# Reading the interface between a minibinder and an alkaline shock protein

A methionine sits at the end of a helix in the alkaline shock protein of Peptoniphilus, where a hydrophobic surface meets a polar loop. This protein is our target, and the starting design, a 65-residue minibinder, reaches the methionine with both of its helices.

Target sequence: MTENYLIETKSDGEVRISEDVIATIAVVAAESVEGVVDMQSNLKYSVTEMLGVKNLNKGVKVSIGEKEAVIDVFITVEYGKNIVEICKEVQVKIKEAVESMTDLEVVEANIHVSGIAVPDKEKARA

Starting binder: NEAEEIIRLLMRIMQIAQRRLRRRLQERRRGGDDDDDDDEKIEAIFEFVEKLKKKLKKYRKKLQN

A model of the two together, with the target as the first chain:
């Protein structure tokens, strides 16, 4: 059985929320946290999936159960920022966004720091 | 092009968020289910919509030539 999406059935009709929608919500929520580097590549993966091209490594992994979701997000954090605090905030923002927009409970929001962005400023030296 | 496709995705997410917000506001207005959990979720959607608006503005500028 393929249960890769949530079906919301209300008096307003049936609404389907795919894993790609949830992944995009998670990306937007994570990026809203100060210190998280712009995650444009993860949004591009979501767009490619809409065009029917498979992307197995999107930087976000979503597993949807009956009423629960497990979300894994891979972020890059700005150099010099408090990584632990950023991850905790990202976790909170993802849970808030997904649970507010869906009937799912996010039982796990696992934040993986896959990189540290180092500013490549004025390194050109005479 | 990629920027147009990303804008479409963000607009779809925006529509989902606004539909959910409208539903939650209607449920609260009925008064029979006045719980604090719904108030938190309403605020969360409001904040999320503001983030979406900022993202959309950024990508719309990238479409400019």
């Amino acid at each position: 059985m393929t249960e890769n999406y949530l079906i919301e059935t209300k008096s307003d009709g049936e609404v389907r929320i795919s894993e790609d929608v949830i992944a995009t919500i998670a990306v937007v929520a994570a990026e809203s946290v100060e210190g998280v580097v712009d995650m444009q590549s993860n949004l591009k993966y979501s767009v490619t999936e809409m065009l029917g091209v498979k992307n197995l490594n999107k930087g976000v992994k979503v597993s949807i159960g009956e009423k629960e979701a497990v979300i894994d997000v891979f972020i890059t954090v700005e150099y010099g920022k408090n990584i632990v605090e950023i991850c905790k905030e990202v976790q909170v923002k993802i849970k808030e966004a997904v649970e507010s927009m869906t009937d799912l409970e996010v039982v796990e929001a696992n934040i993986h720091v896959s990189g540290i962005a180092v500013p490549d400023k004025e390194k050109a030296r005479a | 092009n990629e920027a147009e496709e990303i804008i479409r995705l963000l607009m779809r997410i925006m529509q989902i968020a606004q539909r959910r917000l409208r539903r939650r506001l209607q449920e609260r207005r009925r008064g029979g289910d006045d719980d604090d959990d719904d108030d938190e979720k309403i605020e969360a959607i409001f904040e999320f919509v503001e983030k979406l608006k900022k993202k959309l503005k950024k990508y719309r500028k990238k479409l400019q030539n």

All structures and changes in binding here are computed predictions, not measurements. Each step makes replacements in the template, the best binder so far, and is compared with it.

## Around the methionine and its loop

Step 1 combines I16M, A17L and F48L. On binder helix 1, Ile16 touches target Val21 and Ala17 touches target Met101. On helix 2, Phe48 lies among target Ile25, Val28, Ala29, Ala97 and Met101. Is the variant expected to bind worse than the template?

Prediction: Yes, far worse. No reliable binding position emerges. Losing the ring may underfill the hydrophobic patch, but the three effects cannot be separated.

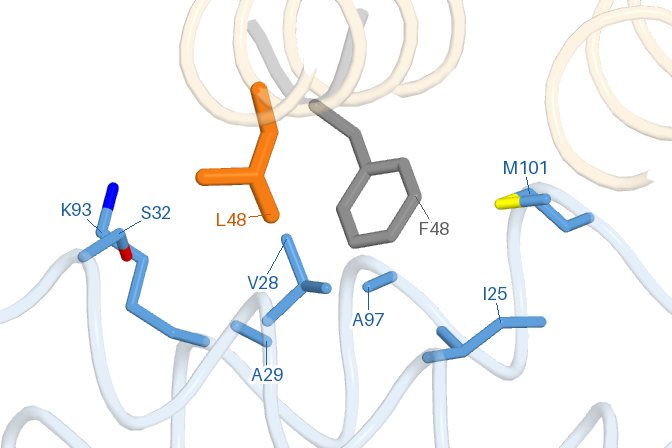
F48L overlaid on the earlier pose, old side chain gray and new orange, with target Ile25, Val28 and Met101 in blue. Only one of the repeated predictions is pictured each time, with dashes for its possible hydrogen bonds; the text goes by what most predictions agree on, which may be fewer bonds.

Step 2 makes K41R on helix 2, where the lysine rests against target Ser100. What is the predicted effect on binding?

Prediction: Negative, and strongly so. The binder cannot be placed with confidence. The charge is unchanged, and the lysine's contact does not explain so large a loss.

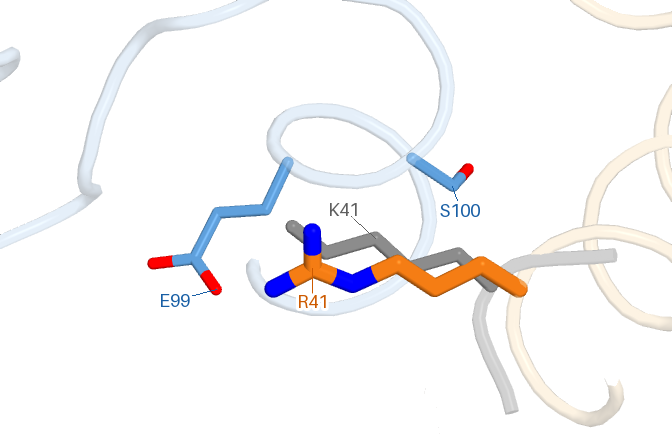
K41R beside target Glu99 and Ser100.

Step 3 makes R20L on helix 1. The arginine forms salt bridges with target Glu8 and Asp103, touches Met101 and Thr102, and hydrogen-bonds to the Thr102 backbone. Is modelled binding preserved, improved or reduced?

Prediction: Greatly reduced. The complex has no dependable arrangement. A purely hydrophobic side chain probably suits this polar edge poorly.

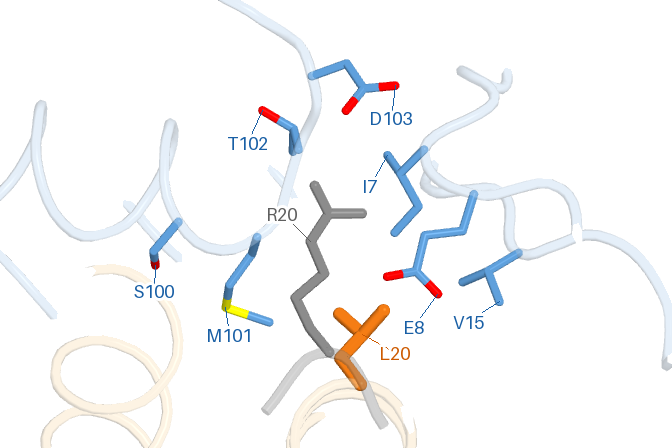
R20L near target Glu8, Met101, Thr102 and Asp103.

Step 4 makes R20Q, replacing the same arginine that bridges target Glu8 and Asp103. Would this be a gain or a loss for predicted binding?

Prediction: A gain. Gln20 keeps only the contact with target Met101, and binder Ile6 leaves target Val47. However, binder Arg23 and Arg24 now pair with target Asp103, and Arg24 bonds to the Thr102 backbone. Glutamine may give these neighbours room while staying polar, as leucine cannot. R20Q enters the template.

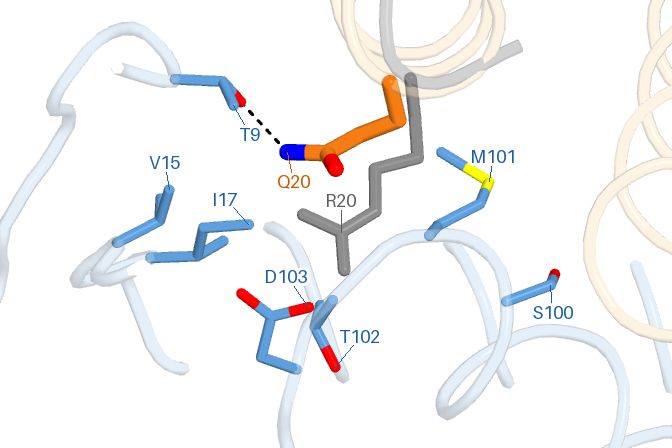
R20Q near target Met101, Thr102 and Asp103.

## The hydrophobic helix face and its rim

Step 5 makes I13L on helix 1, where isoleucine meets target Val21, Thr24 and Ile25. How does this alter the modelled interaction?

Prediction: It leaves it about the same. Leu13 retains only target Thr24, and binder Tyr59 loses target Leu43. A similarly sized hydrophobic residue seems sufficient. The template stays.

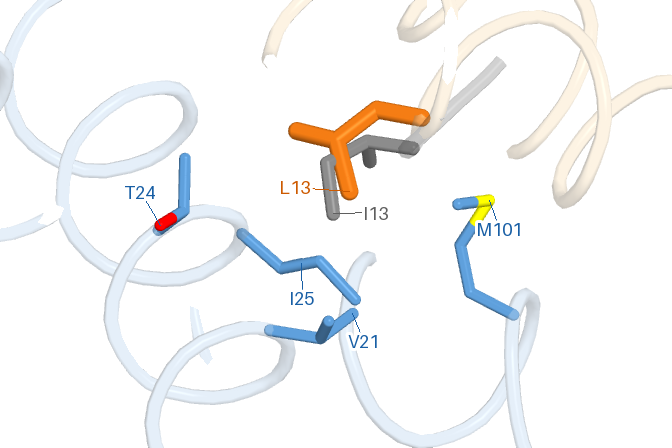
I13L against target Val21, Thr24 and Ile25.

Step 6 makes L52Y on helix 2, where leucine leans on target Val28. How would you characterise the computed outcome?

Prediction: Severely impaired binding. No convincing complex forms, perhaps because the long, rigid tyrosine cannot fit the space leucine occupies.

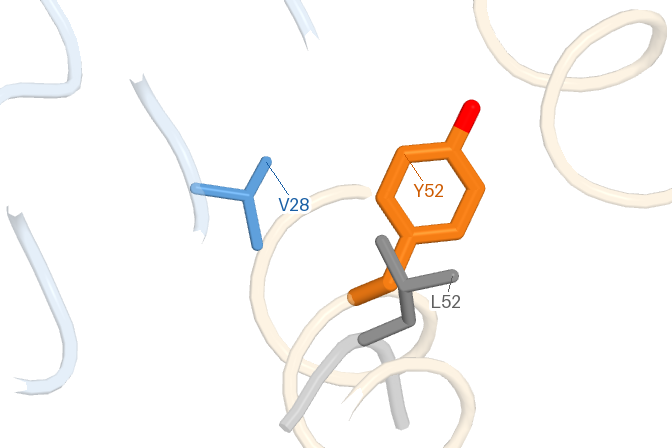
L52Y beside target Val28.

Step 7 combines R23I, K51R and Y59Q. On helix 1, Arg23 touches target Thr9 and pairs with Asp103. On helix 2, Lys51 touches target Ser32 near the like-charged Lys93, while Tyr59 meets target Gln40 and Leu43. Is predicted binding worse than the template's?

Prediction: No, they are comparable. Ile23 touches target Lys10, Arg51 reaches target Val28 and Ser32, and Gln59 hydrogen-bonds to target Gln40. Other contacts shift along helix 1, so gains may offset losses. Nothing is carried forward.

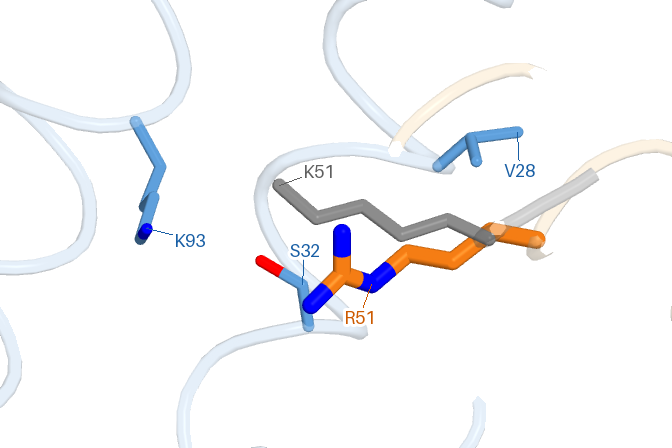
K51R with target Val28, Ser32 and Lys93.

Step 8 makes L9R on helix 1, where leucine contacts target Thr24, Ser46, Val47 and Met50. What is the expected effect on binding?

Prediction: Positive. Arg9 trades those contacts for a hydrogen bond to the backbone of target Leu43. Nearby, binder Ile6 gains target Lys44 and binder Glu5 loses target Val47. A long hydrogen-bond donor may suit this helix end better than hydrophobic packing does. L9R joins the template.

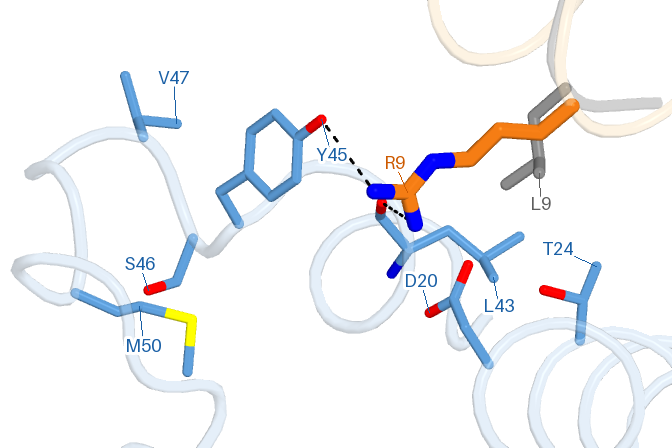
L9R among target Thr24, Leu43, Ser46 and Val47.

Step 9 makes Y59N, replacing a tyrosine that now touches only target Gln40. Is predicted binding preserved, improved or reduced?

Prediction: Sharply reduced. The binder's placement becomes uncertain. Asparagine may be too short to reach target Gln40, which glutamine manages alongside other replacements in step 7.

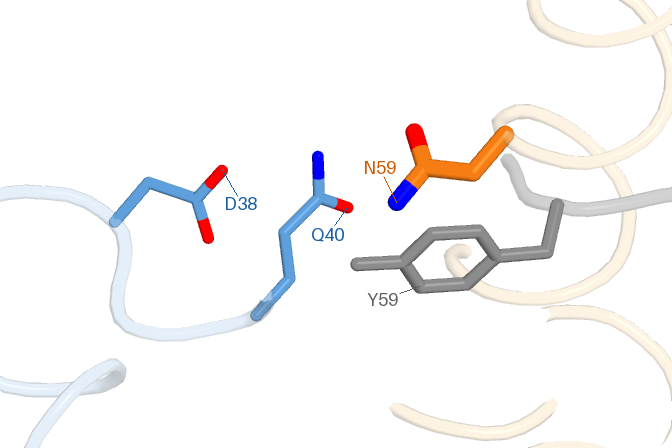
Y59N overlaid on the earlier pose, near target Asp38 and Gln40.

Step 10 combines E2M, Q20K and L52Y. Binder Glu2, at the start of helix 1, pairs with target Lys44. Gln20 touches target Met101 and now hydrogen-bonds to Glu8, while Leu52 meets target Val28. Is this a gain or a loss for modelled binding?

Prediction: A large loss. No trustworthy pose appears. L52Y alone does similar damage in step 6, so this says little about the other two.

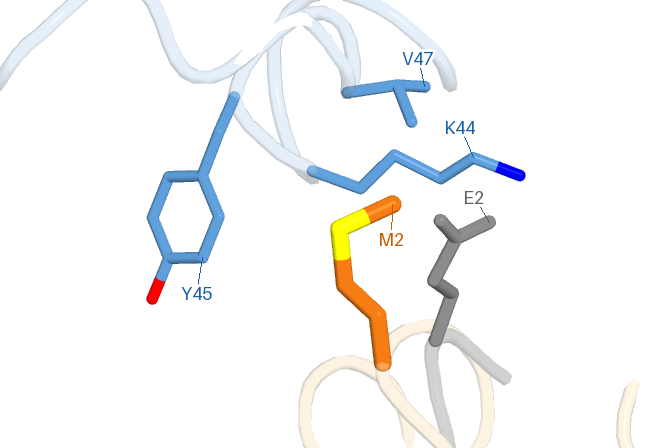
E2M overlaid on the earlier pose, near target Lys44, Tyr45 and Val47.

Step 11 makes F48Y, adding a hydroxyl to the ring that sits among target Ile25, Val28, Ala29, Ala97 and Met101. How does the computed interaction change?

Prediction: It is diminished. Tyr48 keeps those contacts and hydrogen-bonds to the target's Ile25 backbone, but binder Ile16 loses target Val21 and binder Gln20 loses target Glu8. Accommodating a hydroxyl in this hydrophobic patch probably costs more than the bond returns.

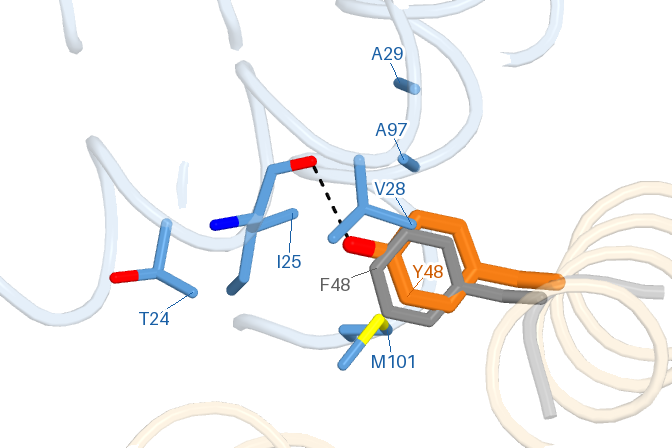
F48Y among target Ile25, Val28, Ala29, Ala97 and Met101.

Step 12 makes K55A on helix 2. The lysine lies against target Val28 and forms a salt bridge with Glu31. How would you describe the predicted outcome?

Prediction: Essentially unchanged binding. Ala55 has no lasting contact, and binder Arg23 moves away from the like-charged target Lys10. The salt bridge may be worth little because water competes for both charges. The template keeps Lys55.

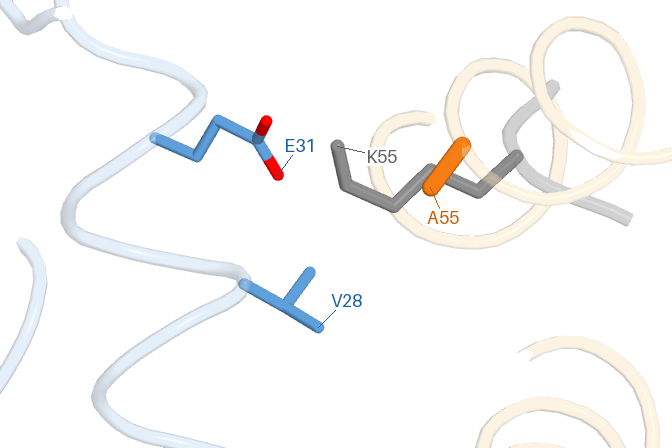
K55A beside target Val28 and Glu31.

## The helix end and the flanking positions

Step 13 makes R24M on helix 1. The arginine hydrogen-bonds to the backbone of target Glu99, Ser100 and Thr102 and pairs with Asp103. Is the variant predicted to bind worse?

Prediction: Yes, much worse. It finds no well-defined position. Backbone carbonyls at a helix end welcome a positively charged hydrogen-bond donor, and methionine's inability to play that part is the likely cause.

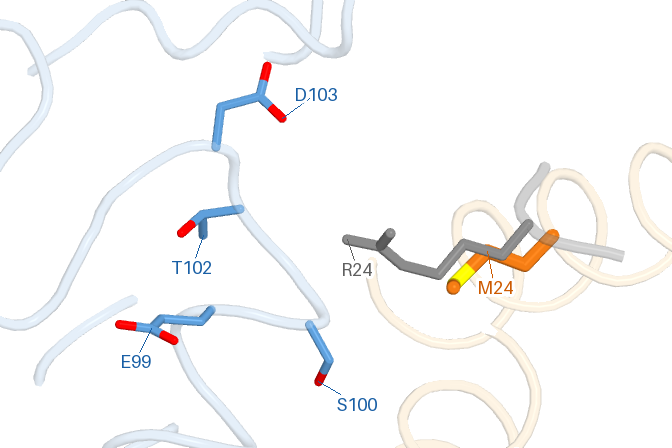
R24M with target Glu99, Ser100, Thr102 and Asp103.

Step 14 combines R24F, E47R and F48M. Binder Arg24 holds that same helix end, Glu47 on helix 2 sits near the like-charged target Glu96, and Phe48 fills the patch beside target Met101. What happens to modelled binding?

Prediction: Negative, by a wide margin. The pose is unresolved. Losing Arg24 could be enough, as step 13 suggests, and any benefit from reversing the charge at position 47 is hidden.

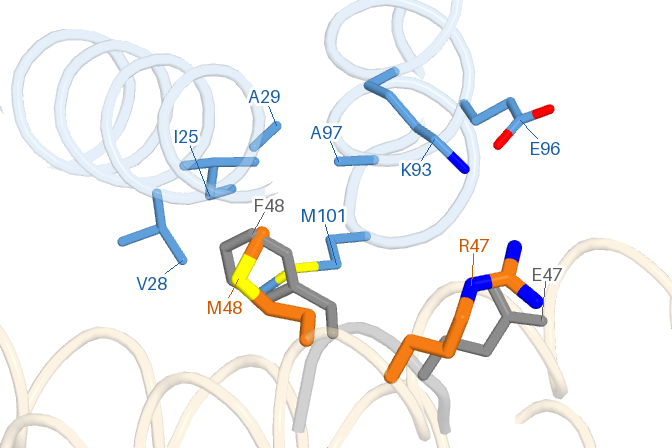
F48M and E47R near target Val28, Lys93, Glu96 and Met101.

Step 15 combines I6V, E47K and L52N. Ile6, early in helix 1, touches target Lys44, Glu47 lies near target Glu96, and Leu52 covers target Val28. Is computed binding preserved, improved or reduced?

Prediction: Heavily reduced. No reliable complex results. Placing polar asparagine against the target's valine is a plausible cause, though none of these replacements is tested alone.

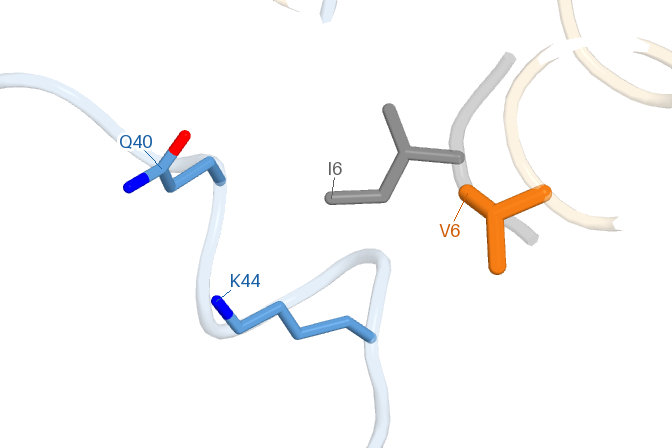
I6V overlaid on the earlier pose, beside target Gln40 and Lys44.

Step 16 combines I13L, E40R and K62I. Ile13 meets target Val21, Thr24 and Ile25. On helix 2, Glu40 has no regular partner and Lys62 only grazes target Gln40. Should we expect a gain or a loss in binding?

Prediction: A gain. Leu13 touches target Thr24 and Ile25, Arg40 just brushes target Glu96, and Ile62 has no steady partner. Binder Gln20 and Arg23 lose target Glu8 and Lys10, respectively. I13L alone is neutral on an earlier template, so a better charge match near target Glu96 may contribute, but the contacts do not settle it. All three enter the template.

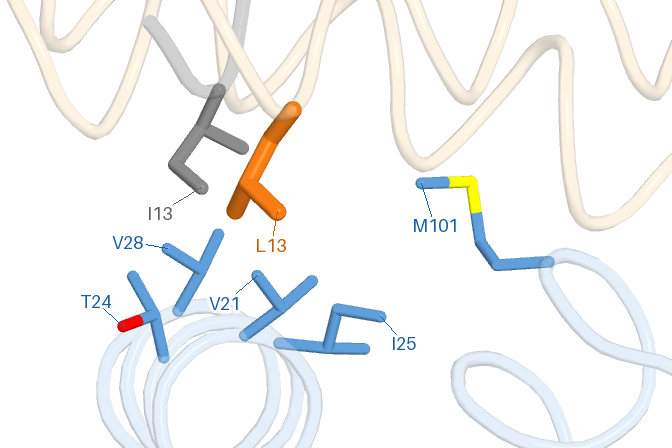
I13L among target Val21, Thr24, Ile25 and Val28.

Step 17 makes I45L on helix 2, where isoleucine rests on target Ser100. How does this alter the predicted interaction?

Prediction: It is practically unaltered. Leu45 adds target Met101, and binder Arg23 pairs with target Glu8. Either hydrophobic side chain seems to serve, and the template keeps Ile45.

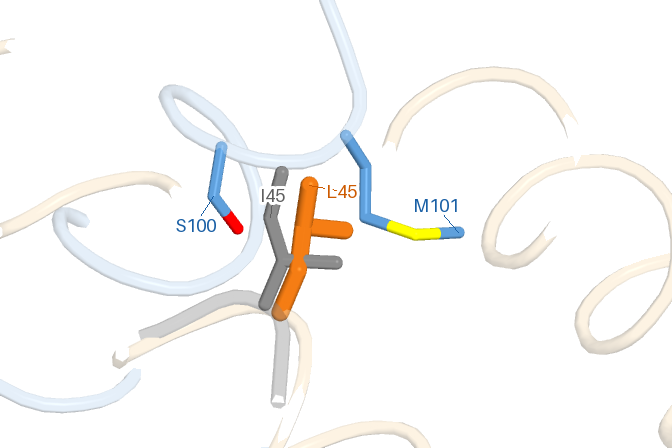
I45L beside target Ser100 and Met101.

Step 18 combines A3I, Q20R and I45L. Ala3, early in helix 1, has no steady contact, Gln20 touches target Met101, and Ile45 touches target Ser100. How would you characterise the modelled outcome?

Prediction: Impaired binding. Arg20 recovers its original contacts, Leu45 adds target Met101, and Ile3 stays unengaged. Elsewhere, binder Glu2 loses its salt bridge to target Lys44, and binder Ile6 and Arg9 lose target Leu43. With I45L neutral alone, step 4 makes Arg20 the likelier cause, perhaps by shifting helix 1, though A3I is not excluded.

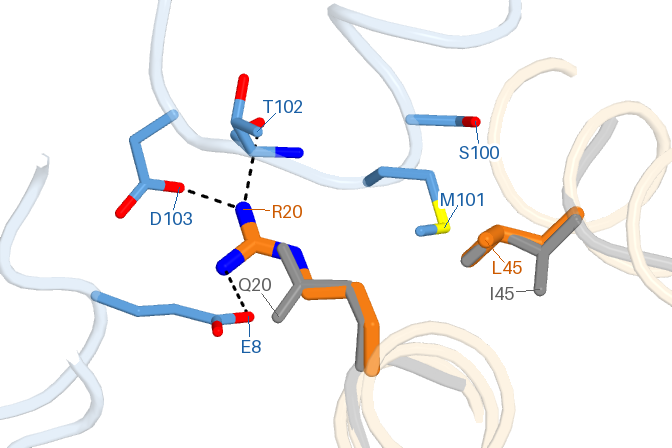
Q20R and I45L near target Glu8, Ser100, Met101 and Asp103, with the old binder overlaid on the new pose.

Step 19 makes R9F. The arginine hydrogen-bonds to the backbone of target Leu43 and touches Ser46. Is the variant expected to bind worse than the template?

Prediction: Yes, far worse. Phe9 contacts target Thr24, Val47 and Met50, much as the original leucine does. This again suggests that the backbone bond is worth more here than hydrophobic contact.

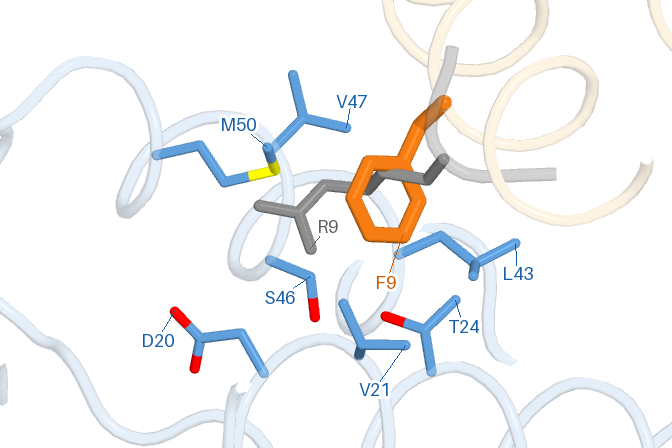
R9F among target Thr24, Leu43, Val47 and Met50.

## The whole interface

The best design is the template from step 16, carrying L9R, I13L, R20Q, E40R and K62I. It is predicted to bind far better than the start, with a confidently modelled interface.

Final binder: NEAEEIIRRLMRLMQIAQRQLRRRLQERRRGGDDDDDDDRKIEAIFEFVEKLKKKLKKYRKILQN

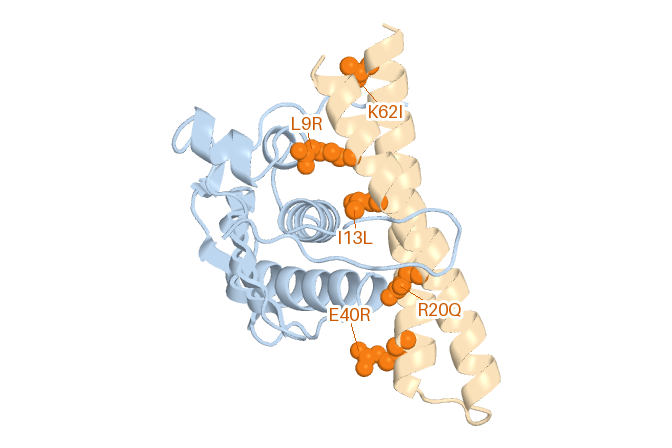
The final complex, target pale blue and binder pale orange, with side chains that differ from the start as orange spheres.

The predictions favor a closely fitted hydrophobic centre: binder Phe48 against target Ile25, Val28, Ala97 and Met101, binder Leu52 on target Val28, and leucine or isoleucine at binder positions 13 and 45. On either side, they favor arginines that reach the target's backbone, Arg9 at target Leu43 and Arg24 at target Glu99, Ser100 and Thr102. Glutamine fares best among the residues tried at binder position 20, and Lys41 is worth keeping. Binder position 59 appears to need enough length to reach target Gln40, whereas the Lys55 salt bridge looks dispensable.

On the binder, the predictions argue against tyrosine at 48 or 52, arginine at 41, asparagine at 59, and hydrophobic side chains at 9, 20 or 24.